Side-chain replacements in an antibody Fv against an Hpt domain

The target was an Hpt domain-containing protein from a Calditrichota bacterium, with this sequence: MEIQSILDREELFERLDNDYELLQELIEMFLEDYPSLVSEIESAVASKNSENLKIAAHTLKGSVGNFCAQGAFDAAFVLEQCGSKNDFSQIDVQLVQLRREMEQVETALKALAEEL

The starting binder was an antibody Fv with these heavy and light chains: VH: DVQLQESGPSLVKPSQTLSLTCSVTGDTINIVEWSWIRKFPGNRLEYMGYVALSGSTRYNPSLKSRISITRDTSKNQYYLDLNSVTTEDTATYYCANNDREYWGQGTLVTVSA VL: DIVLTQSPATLSVTPGNSVSLSCRASQSVKFLLHWYQQKSHESPRLLIKYALFPESGIPSRFRGRGRGTRFRLSINSVETEDFGMYFCQQDLEFPYTFGGGTKLEIK

Predicted starting complex, target first:
């Protein structure tokens, strides 16, 4: 099931000591906050601001990593590296990949929150 | 696997420049920034700054006029220069990667007349 | 600069007991709060990244919690190898800053 592969749910529950109330709070906060992080990444790409891209991608990477969302973590990490390298040569492809991963994470987290 | 090693003098006189080298070995494909961090007597840690693969640097404002971090990609070496040192710069100096997953062993530098 | 305040400064514990170390930020650092262990004569070792995310190879008795301005590191059933210094660190806002540390020592 692709939703199960988006989030490593076993690791996520173990990491949080099965504190489902906390997990619900974390999901709610993330769903409210992540769009602005993605917007910051997009703005940094549009302006070719490598430092802001690094910072915004680093922040998003940490947030999705806490949900054990490996695909989104890797996509954010690639963008963080693009910022650190000042390398925008493939940036449109990397943004498309990030948007895809974030949509999948959003869908998976909303589904998970309904199960709680 | 990545290993970092600091080298340089252990004693520097006041007003001189402290110069250290970080030598890096192993698989660095995912390492894109190198940092210098120091630990003062009394266990206070200070993040000094970094240099990125792009050559871009950021320095702690408390050190901006005295600090320079550079790299030689052909040697996998990263350098710290700290100008006009005083006894307050006595510390153990570490190099580390961007996420501080890998640290050198540290080198104690004493600033004394 | 974001100030990180760690408490207590020293924590004495008998091995086998559990402890909790505190880190408070002067302003929100979101999840960009990391924990390090430093034993005598060693370099710092990354334990927990992004407040909650254990580094590879870190024993499960180490658990991070918190977000924003209040963070804790818990160590369940402390072992003799756990004694040493613990530092929190933020990398949301430059310059990145460390807490003053908590010394975990044998009671």
């Amino acid at each position: 099931m692709e939703i199960q592969s988006i989030l490593d749910r076993e690791e996520l529950f173990e990491r949080l000591d099965n504190d489902y109330e906390l997990l619900q709070e974390l999901i709610e906060m993330f769903l409210e906050d992540y769009p602005s992080l993605v917007s910051e990444i997009e703005s940094a790409v549009a302006s070719k601001n490598s430092e802001n891209l690094k910072i915004a991608a680093h922040t998003l990477k940490g947030s999705v990593g806490n949900f054990c969302a490996q695909g989104a973590f890797d996509a954010a990490f690639v963008l963080e590296q693009c910022g650190s390298k000042n390398d925008f040569s493939q940036i449109d492809v990397q943004l498309v990949q990030l948007r895809r991963e974030m949509e999948q994470v959003e869908t998976a987290l909303k589904a998970l929150a309904e199960e709680l | 696997d990545v290993q970092l090693q600091e080298s340089g003098p252990s004693l520097v006189k006041p007003s001189q420049t402290l110069s250290l080298t970080c030598s890096v070995t192993g698989d660095t494909i995912n390492i894109v920034e190198w940092s210098w961090i120091r630990k003062f007597p009394g266990n206070r840690l200070e993040y000094m700054g970094y240099v990125a693969l792009s050559g871009s640097t950021r320095y702690n404002p408390s050190l901006k006029s005295r600090i320079s971090i550079t790299r030689d990609t052909s040697k996998n070496q990263y350098y710290l220069d700290l100008n006009s040192v005083t006894t307050e710069d006595t510390a153990t100096y570490y190099c580390a990667n961007n996420d501080r997953e890998y640290w050198g062993q540290g080198t104690l530098v004493t600033v004394s007349a | 600069d974001i100030v990180l305040t760690q408490s207590p400064a020293t924590l004495s514990v008998t091995p086998g007991n559990s402890v909790s170390l505190s880190c408070r930020a002067s302003q929100s650092v979101k999840f960009l709060l990391h924990w390090y262990q430093q034993k005598s004569h060693e370099s710092p070792r990354l334990l927990i990244k992004y407040a909650l995310f254990p580094e590879s190879g870190i024993p499960s008795r180490f658990r991070g919690r918190g977000r924003g301005t209040r963070f804790r590191l818990s160590i369940n059933s402390v072992e003799t190898e756990d004694f040493g210094m613990y530092f929190c660190q933020q990398d949301l806002e430059f310059p990145y800053t460390f807490g003053g540390g908590t010394k975990l020592e044998i009671k």

Binder residues carry HC for the heavy chain or LC for the light chain, and residues without a prefix belong to the target. Numbering is sequential along each chain. Every structure and outcome here is a prediction from a modelled interface, and none was measured.

The site was mostly helical. In the starting model, the heavy chain covered a largely polar patch that included E51, K54, Q81, S84 and K85, with HC D99 beside K61. The light chain lay across H58, T59, G62 and N66, and reached both the hydrophobic L26 and M29 and the stretch from E14 to L16. This design was the initial running best.

The first variant was HC L53E + LC L52D, and the modelled interface deteriorated sharply. In CDR-H2, the glutamate rested against K85 as the leucine had, without forming a salt bridge. In CDR-L2, the aspartate gave up the leucine's packing on N66 and only grazed R15, L22 and L26. The pose shifted, and LC F31 came away from L26. A charge beside the target's leucines was plausibly costly, though the two replacements were not separated.

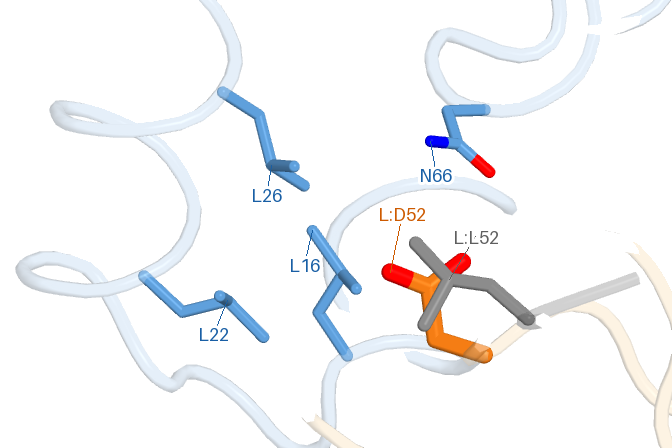
LC L52D is shown with target L16, L22, L26 and N66, with the old side chain in gray, the new one in orange and the target's residues in blue. In every panel, a dashed line is a polar contact in that particular model; some don't hold up in repeat predictions, and the text doesn't count them.

With LC F53I, the modelled interface improved. This CDR-L2 phenylalanine had lain against R15, G65 and F73; isoleucine kept R15 and G65 and exchanged F73 for N66. Elsewhere, LC F31 reached M29, LC Y50 hydrogen-bonded to H58, and the framework residue LC R63 formed a salt bridge with E14. The smaller, branched side chain may have let the light chain settle more snugly. This variant became the running best.

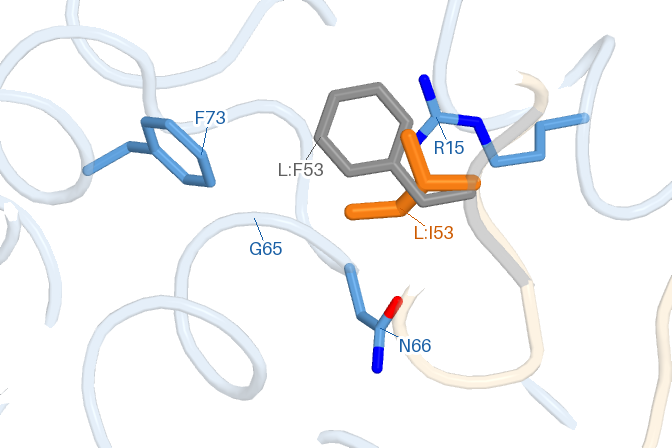
LC F53I is shown with target R15, G65, N66 and F73.

LC L52Y made the modelled interface deteriorate. Tyrosine retained the leucine's contact with N66 and added L16 and L26, but LC F31 lost M29 and LC R63 lost its salt bridge to E14. The larger ring may have gained its contacts at the expense of its neighbours' fit.

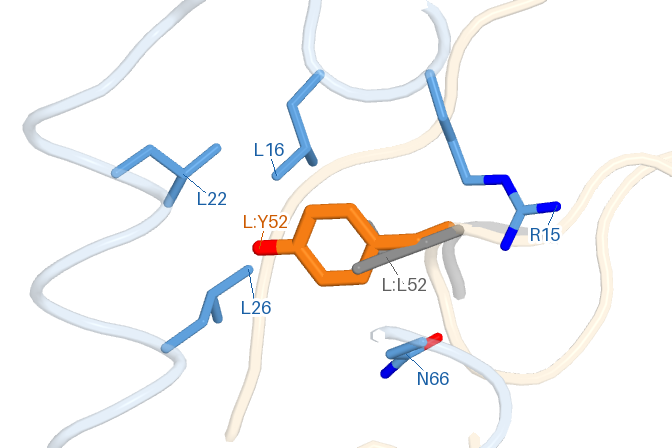
LC L52Y is shown among target R15, L16, L22, L26 and N66.

Under HC A52Y + HC D99Y, the modelled interface deteriorated. In CDR-H2, where alanine had only brushed S84, tyrosine packed against K54 and S84 and hydrogen-bonded to K54, while HC E33 lost its hold on S84. In CDR-H3, the other tyrosine lay against H58, F77 and E80, with hydrogen bonds to K61 and E80 in place of the aspartate's salt bridge to K61. Either the lost charge pair or crowding near S84 could have outweighed the new contacts.

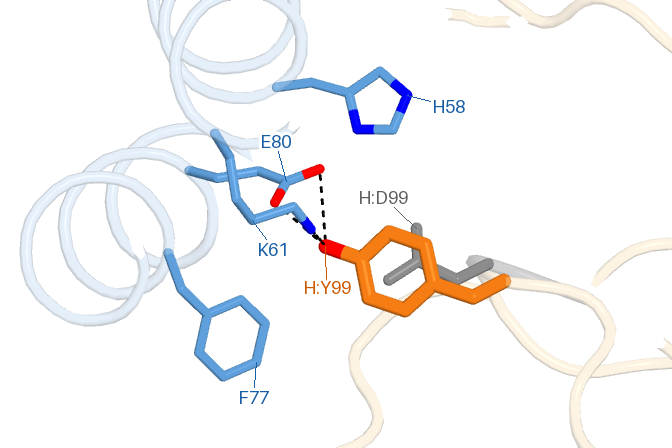
HC D99Y is shown with target H58, K61, F77 and E80.

LC L32A + LC D91M brought a large deterioration in the modelled interface. The CDR-L1 leucine had covered H58 and T59, whereas alanine made no lasting contact. The CDR-L3 aspartate had packed against H58 and hydrogen-bonded to it, whereas methionine scarcely reached it. Together the replacements stripped both nonpolar and polar partners from the same histidine, a likely reason for the loss.

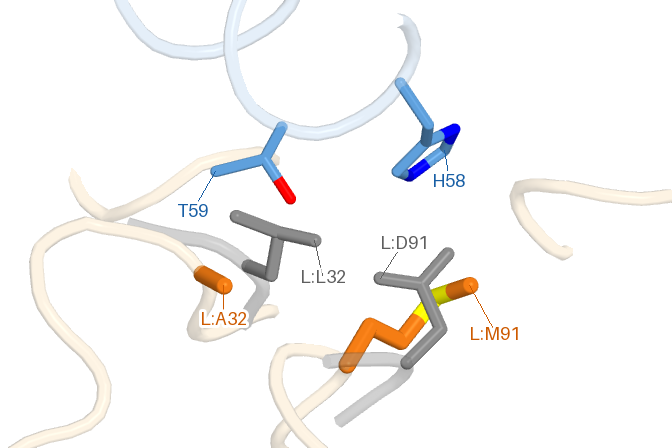
LC L32A and LC D91M are shown beside target H58 and T59.

The next variant was HC D99E + LC L52P, whose modelled interface deteriorated severely. Glutamate, like aspartate, paired with K61 and sat close to the like-charged E80. Proline kept N66 and added R15, but LC Y50 lost its hydrogen bond to H58, LC R63 its salt bridge to E14, and LC R65 its hydrogen bond to the R15 backbone. Proline restricts the backbone and may have distorted CDR-L2, although this pair alone could not apportion the loss.

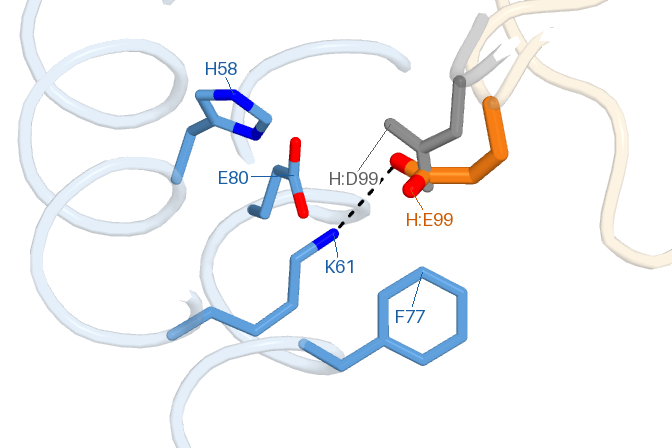
HC D99E is shown with target H58, K61, F77 and E80.

With HC D99N + LC I53F, the modelled interface deteriorated greatly. Neutral asparagine lost the salt bridge to K61 and only skimmed H58. The restored phenylalanine touched L12, R15, L16 and N66 but left G65, and the framework arginines LC R63 and LC R65 lost their salt bridges to E14 and D17. Undoing the earlier gain probably contributed, and removing the heavy-chain charge may have added to the cost.

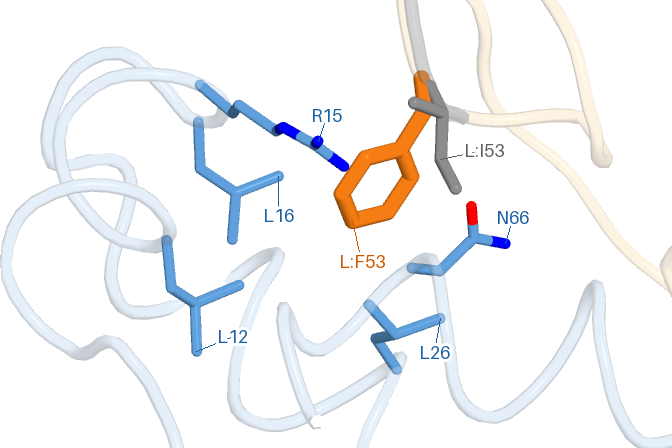
LC I53F is shown with target L12, R15, L16, L26 and N66, with the old binder laid onto the new pose.

HC N30S + HC E33D left the modelled interface essentially unchanged. Both positions lie in CDR-H1. Serine stayed against F77 but dropped the asparagine's hydrogen bond to Q81, which the backbone of HC I29 picked up. Aspartate preserved the glutamate's salt bridge to K54 and hydrogen bond to S84, which probably explains why the shorter acid was tolerated. The pair was not carried forward.

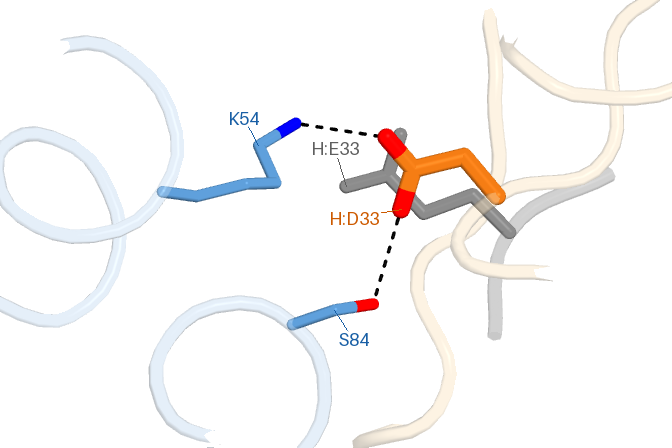
HC E33D is shown with target K54 and S84.

After HC S54Y + LC Y50T, the modelled interface deteriorated steeply. The new heavy-chain tyrosine extended the serine's contact with K85 to S84 and N86, and hydrogen-bonded to target S50. The old light-chain tyrosine had spanned H58, K61 and G62, hydrogen-bonding to H58 and K61; threonine kept only G62 and added a hydrogen bond to N66. Removing that ring from the middle of the site seems the likelier cause, but neither replacement was tried alone.

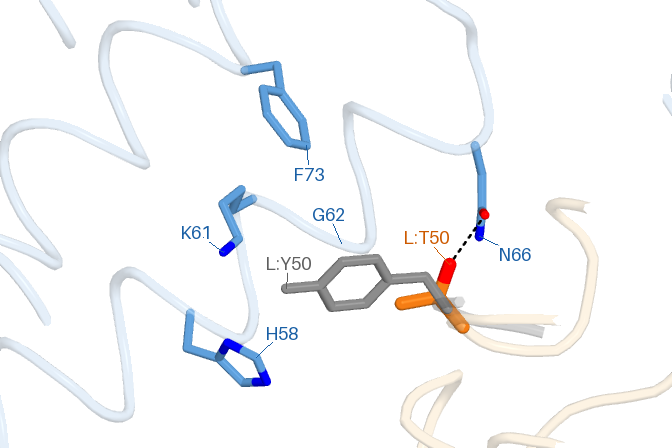
LC Y50T is shown with target H58, K61, G62, N66 and F73.

LC L32R + LC L92V caused the modelled interface to deteriorate sharply. Arginine packed against H58 and T59 as leucine had, and also hydrogen-bonded to both. In CDR-L3, valine lost the leucine's faint contact with I55 and T59. Farther off, LC R65 lost its salt bridge to D17. Hydrogen bonds do not always repay the cost of taking a charged group out of water, and that may have been the case here.

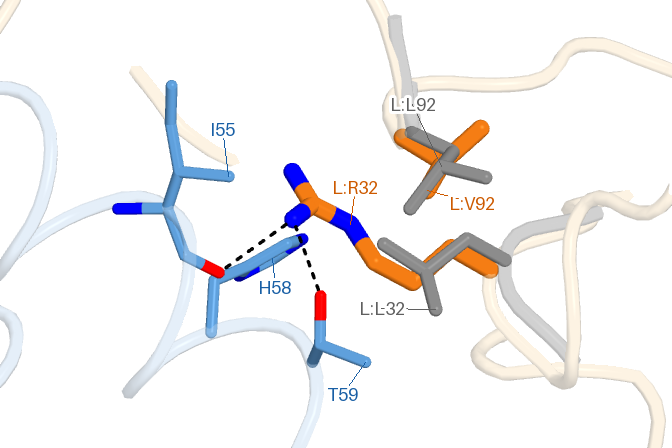
LC L32R and LC L92V are shown with target I55, H58 and T59.

When HC D99E was made alone, the modelled interface deteriorated. The salt bridge to K61 and the closeness to E80 both persisted, so the residue's own contacts did not explain the result. LC F31 lost M29 and LC R63 lost its salt bridge to E14, suggesting that the longer side chain nudged the whole Fv. The loss was smaller than with HC D99E + LC L52P, implying that the proline had done harm of its own.

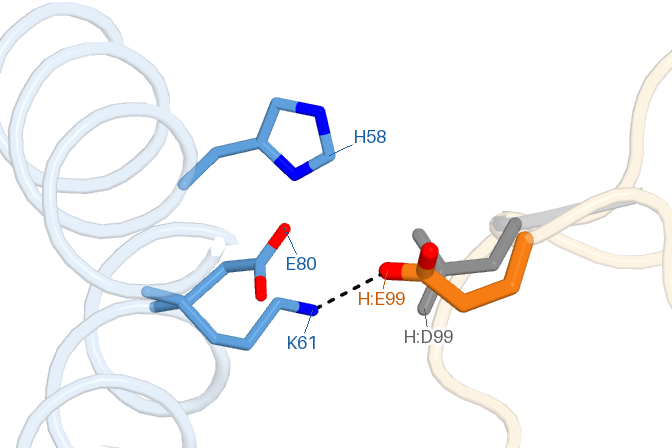
HC D99E is shown beside target H58, K61 and E80.

With HC A52T + LC A51L, the modelled interface improved. Where the heavy-chain alanine had hardly reached S84, threonine packed against K54 and S84 and hydrogen-bonded to the S84 backbone. The CDR-L2 leucine only grazed L26 and N66, where alanine had made no stable contact. HC S54 gained a backbone hydrogen bond with S84, HC Y50 packed against K54 and LC F31 reached F30, although HC E33 left S84 and LC L32 left H58. Threonine's compact, polar side chain seems suited to this spot, but the leucine may also have helped by repositioning its neighbours. Both joined LC F53I in the running best.

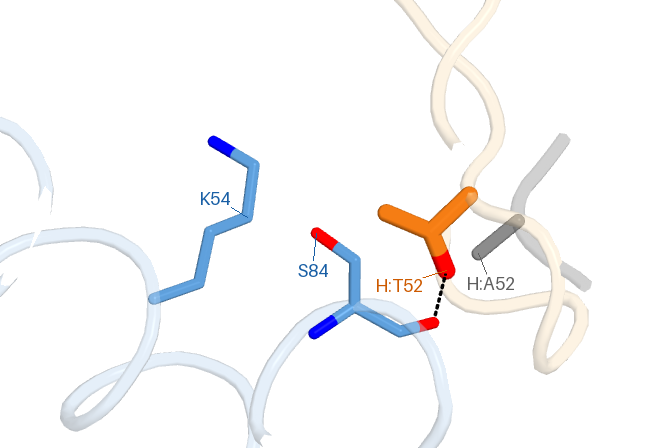
HC A52T is shown with target K54 and S84.

LC K30H + LC F31N led the modelled interface to deteriorate. In CDR-L1, the lysine and the histidine that replaced it both had only glancing contact with D33. The phenylalanine, however, had nestled among L26, M29, F30, S63, N66 and F67. Asparagine kept S63 and N66 and hydrogen-bonded to the G62 backbone, but no longer packed against the hydrophobic residues, which was probably the main cost.

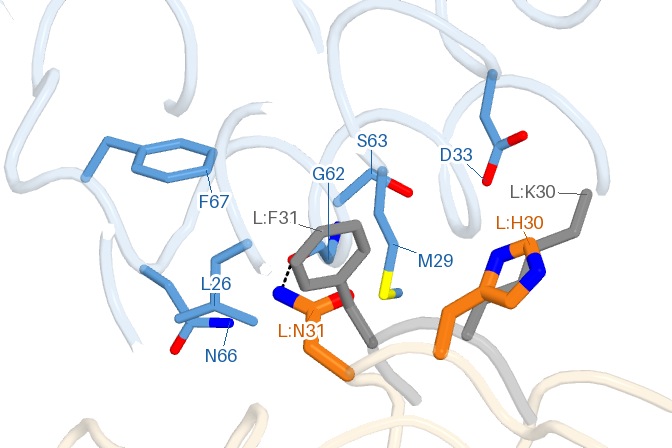
LC K30H and LC F31N are shown with target L26, M29, D33, G62, S63, N66 and F67.

With HC V32H, the modelled interface held about steady. The CDR-H1 valine had rested on S84 and K85, while histidine found no consistent partner. HC E33 regained its hydrogen bond to S84 and its packing against K54, which may have compensated. The running best kept valine.

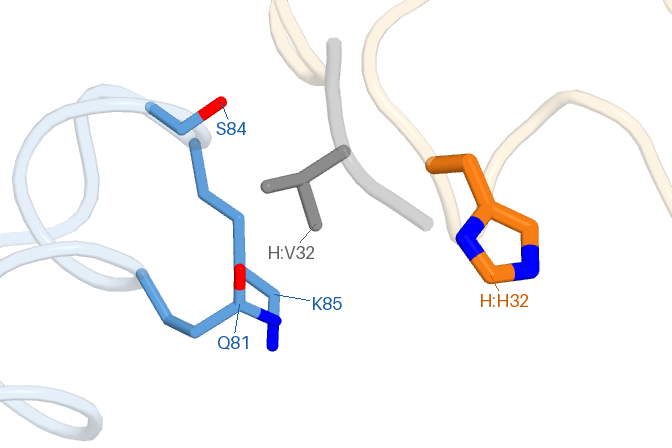
HC V32H is shown with target Q81, S84 and K85.

HC R58N + LC P54T made little difference to the modelled interface. In CDR-H2, asparagine gave up the arginine's salt bridge to E51, and in CDR-L2, threonine gave up the proline's packing against R15. These contacts apparently contributed little, as is common at the rim of an interface. Neither replacement was kept.

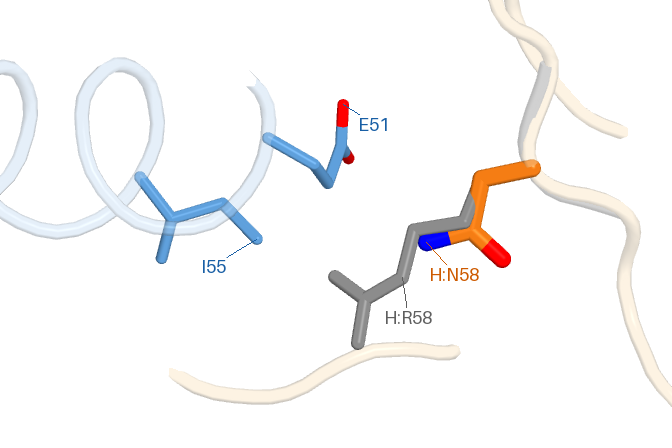
HC R58N is shown with target E51 and I55.

After HC L53I, the modelled interface was much the same. Isoleucine lay against K85 just as leucine had, and nothing changed elsewhere. Either aliphatic shape presumably suited the hydrocarbon part of the lysine. Leucine stayed in the running best.

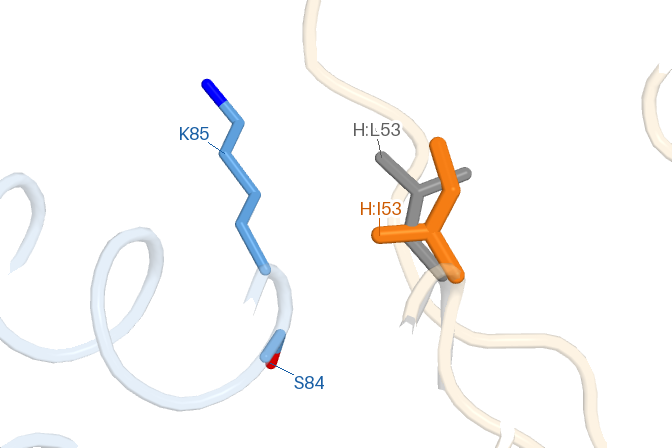
HC L53I is shown beside target S84 and K85.

HC R58M left the modelled interface roughly level. Methionine lost the salt bridge and made only marginal contact with E51, while LC Y50 gained a hydrogen bond to K61 and packing against F73. Together with the asparagine result, this suggested that the charge pair with E51 was dispensable. The replacement was not adopted.

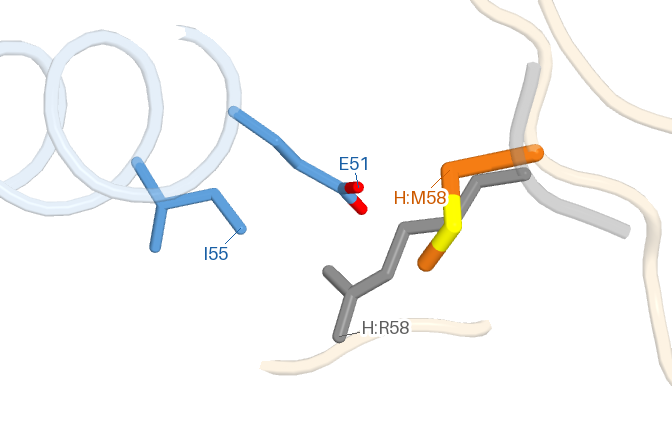
HC R58M is shown with target E51 and I55.

With HC S54T + LC Y96L, the modelled interface deteriorated. Threonine stayed against K85 but lost the serine's hydrogen bonds to the S84 backbone, and nearby HC T52 stopped packing against K54 and S84. In CDR-L3, leucine lost the tyrosine's slight contact with K54. The added methyl group may have disturbed the close fit of CDR-H2, though the light-chain replacement could have shared in the loss.

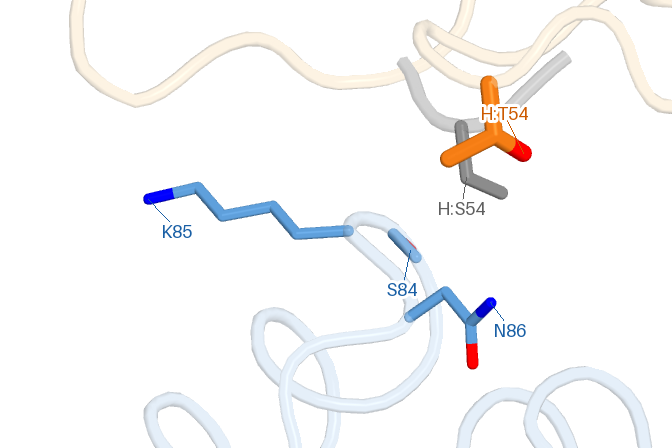
HC S54T is shown with target S84, K85 and N86.

The best design overall carried HC A52T + LC A51L + LC F53I. Its modelled interface was greatly improved over the start and was predicted with confidence.

Its sequences were: VH: DVQLQESGPSLVKPSQTLSLTCSVTGDTINIVEWSWIRKFPGNRLEYMGYVTLSGSTRYNPSLKSRISITRDTSKNQYYLDLNSVTTEDTATYYCANNDREYWGQGTLVTVSA VL: DIVLTQSPATLSVTPGNSVSLSCRASQSVKFLLHWYQQKSHESPRLLIKYLLIPESGIPSRFRGRGRGTRFRLSINSVETEDFGMYFCQQDLEFPYTFGGGTKLEIK

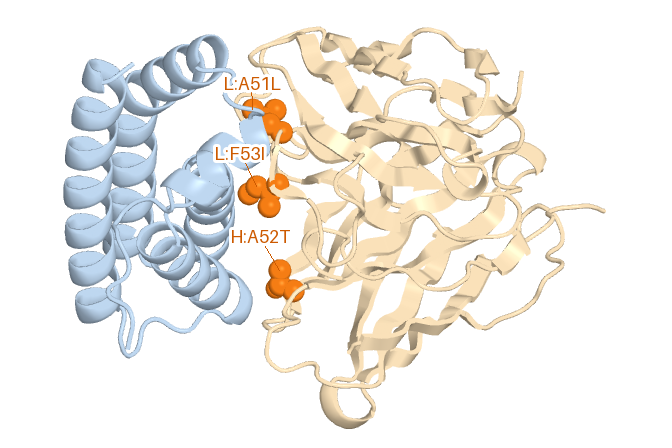
The whole final complex is shown with the target in pale blue, the binder in pale orange, and HC A52T, LC A51L and LC F53I as orange spheres.

Against this target, the predictions favor a light chain that covers the hydrophobic patch and surrounds H58. That means phenylalanine at LC 31 against L26, M29, F30 and F67, tyrosine at LC 50 across H58, K61 and G62, leucine at LC 32 on T59, and aspartate at LC 91 bonded to H58, although the evidence for each came from paired replacements. Near N66 they favor medium-sized aliphatic side chains, with leucine at LC 52 and isoleucine at LC 53. The framework arginines LC R63 and LC R65 were never replaced, but their contacts with E14 to D17 were often lost when the modelled interface deteriorated.

On the heavy chain, the predictions favor a short acid at HC 99 for K61 and accept either acid at HC 33 for K54. They also favor small hydroxyl-bearing residues against the S84 backbone: serine at HC 54 and threonine at HC 52, the latter tested only together with leucine at LC 51. HC 30, HC 32, HC 58 and LC 54 appeared tolerant, and HC 53 accepted isoleucine. The predictions argue against tyrosine or proline at LC 52, a longer or neutral residue at HC 99, and probably a charge at LC 32 or LC 52. Added bulk also deserves caution, because a side chain that touched more of the target often cost contacts elsewhere.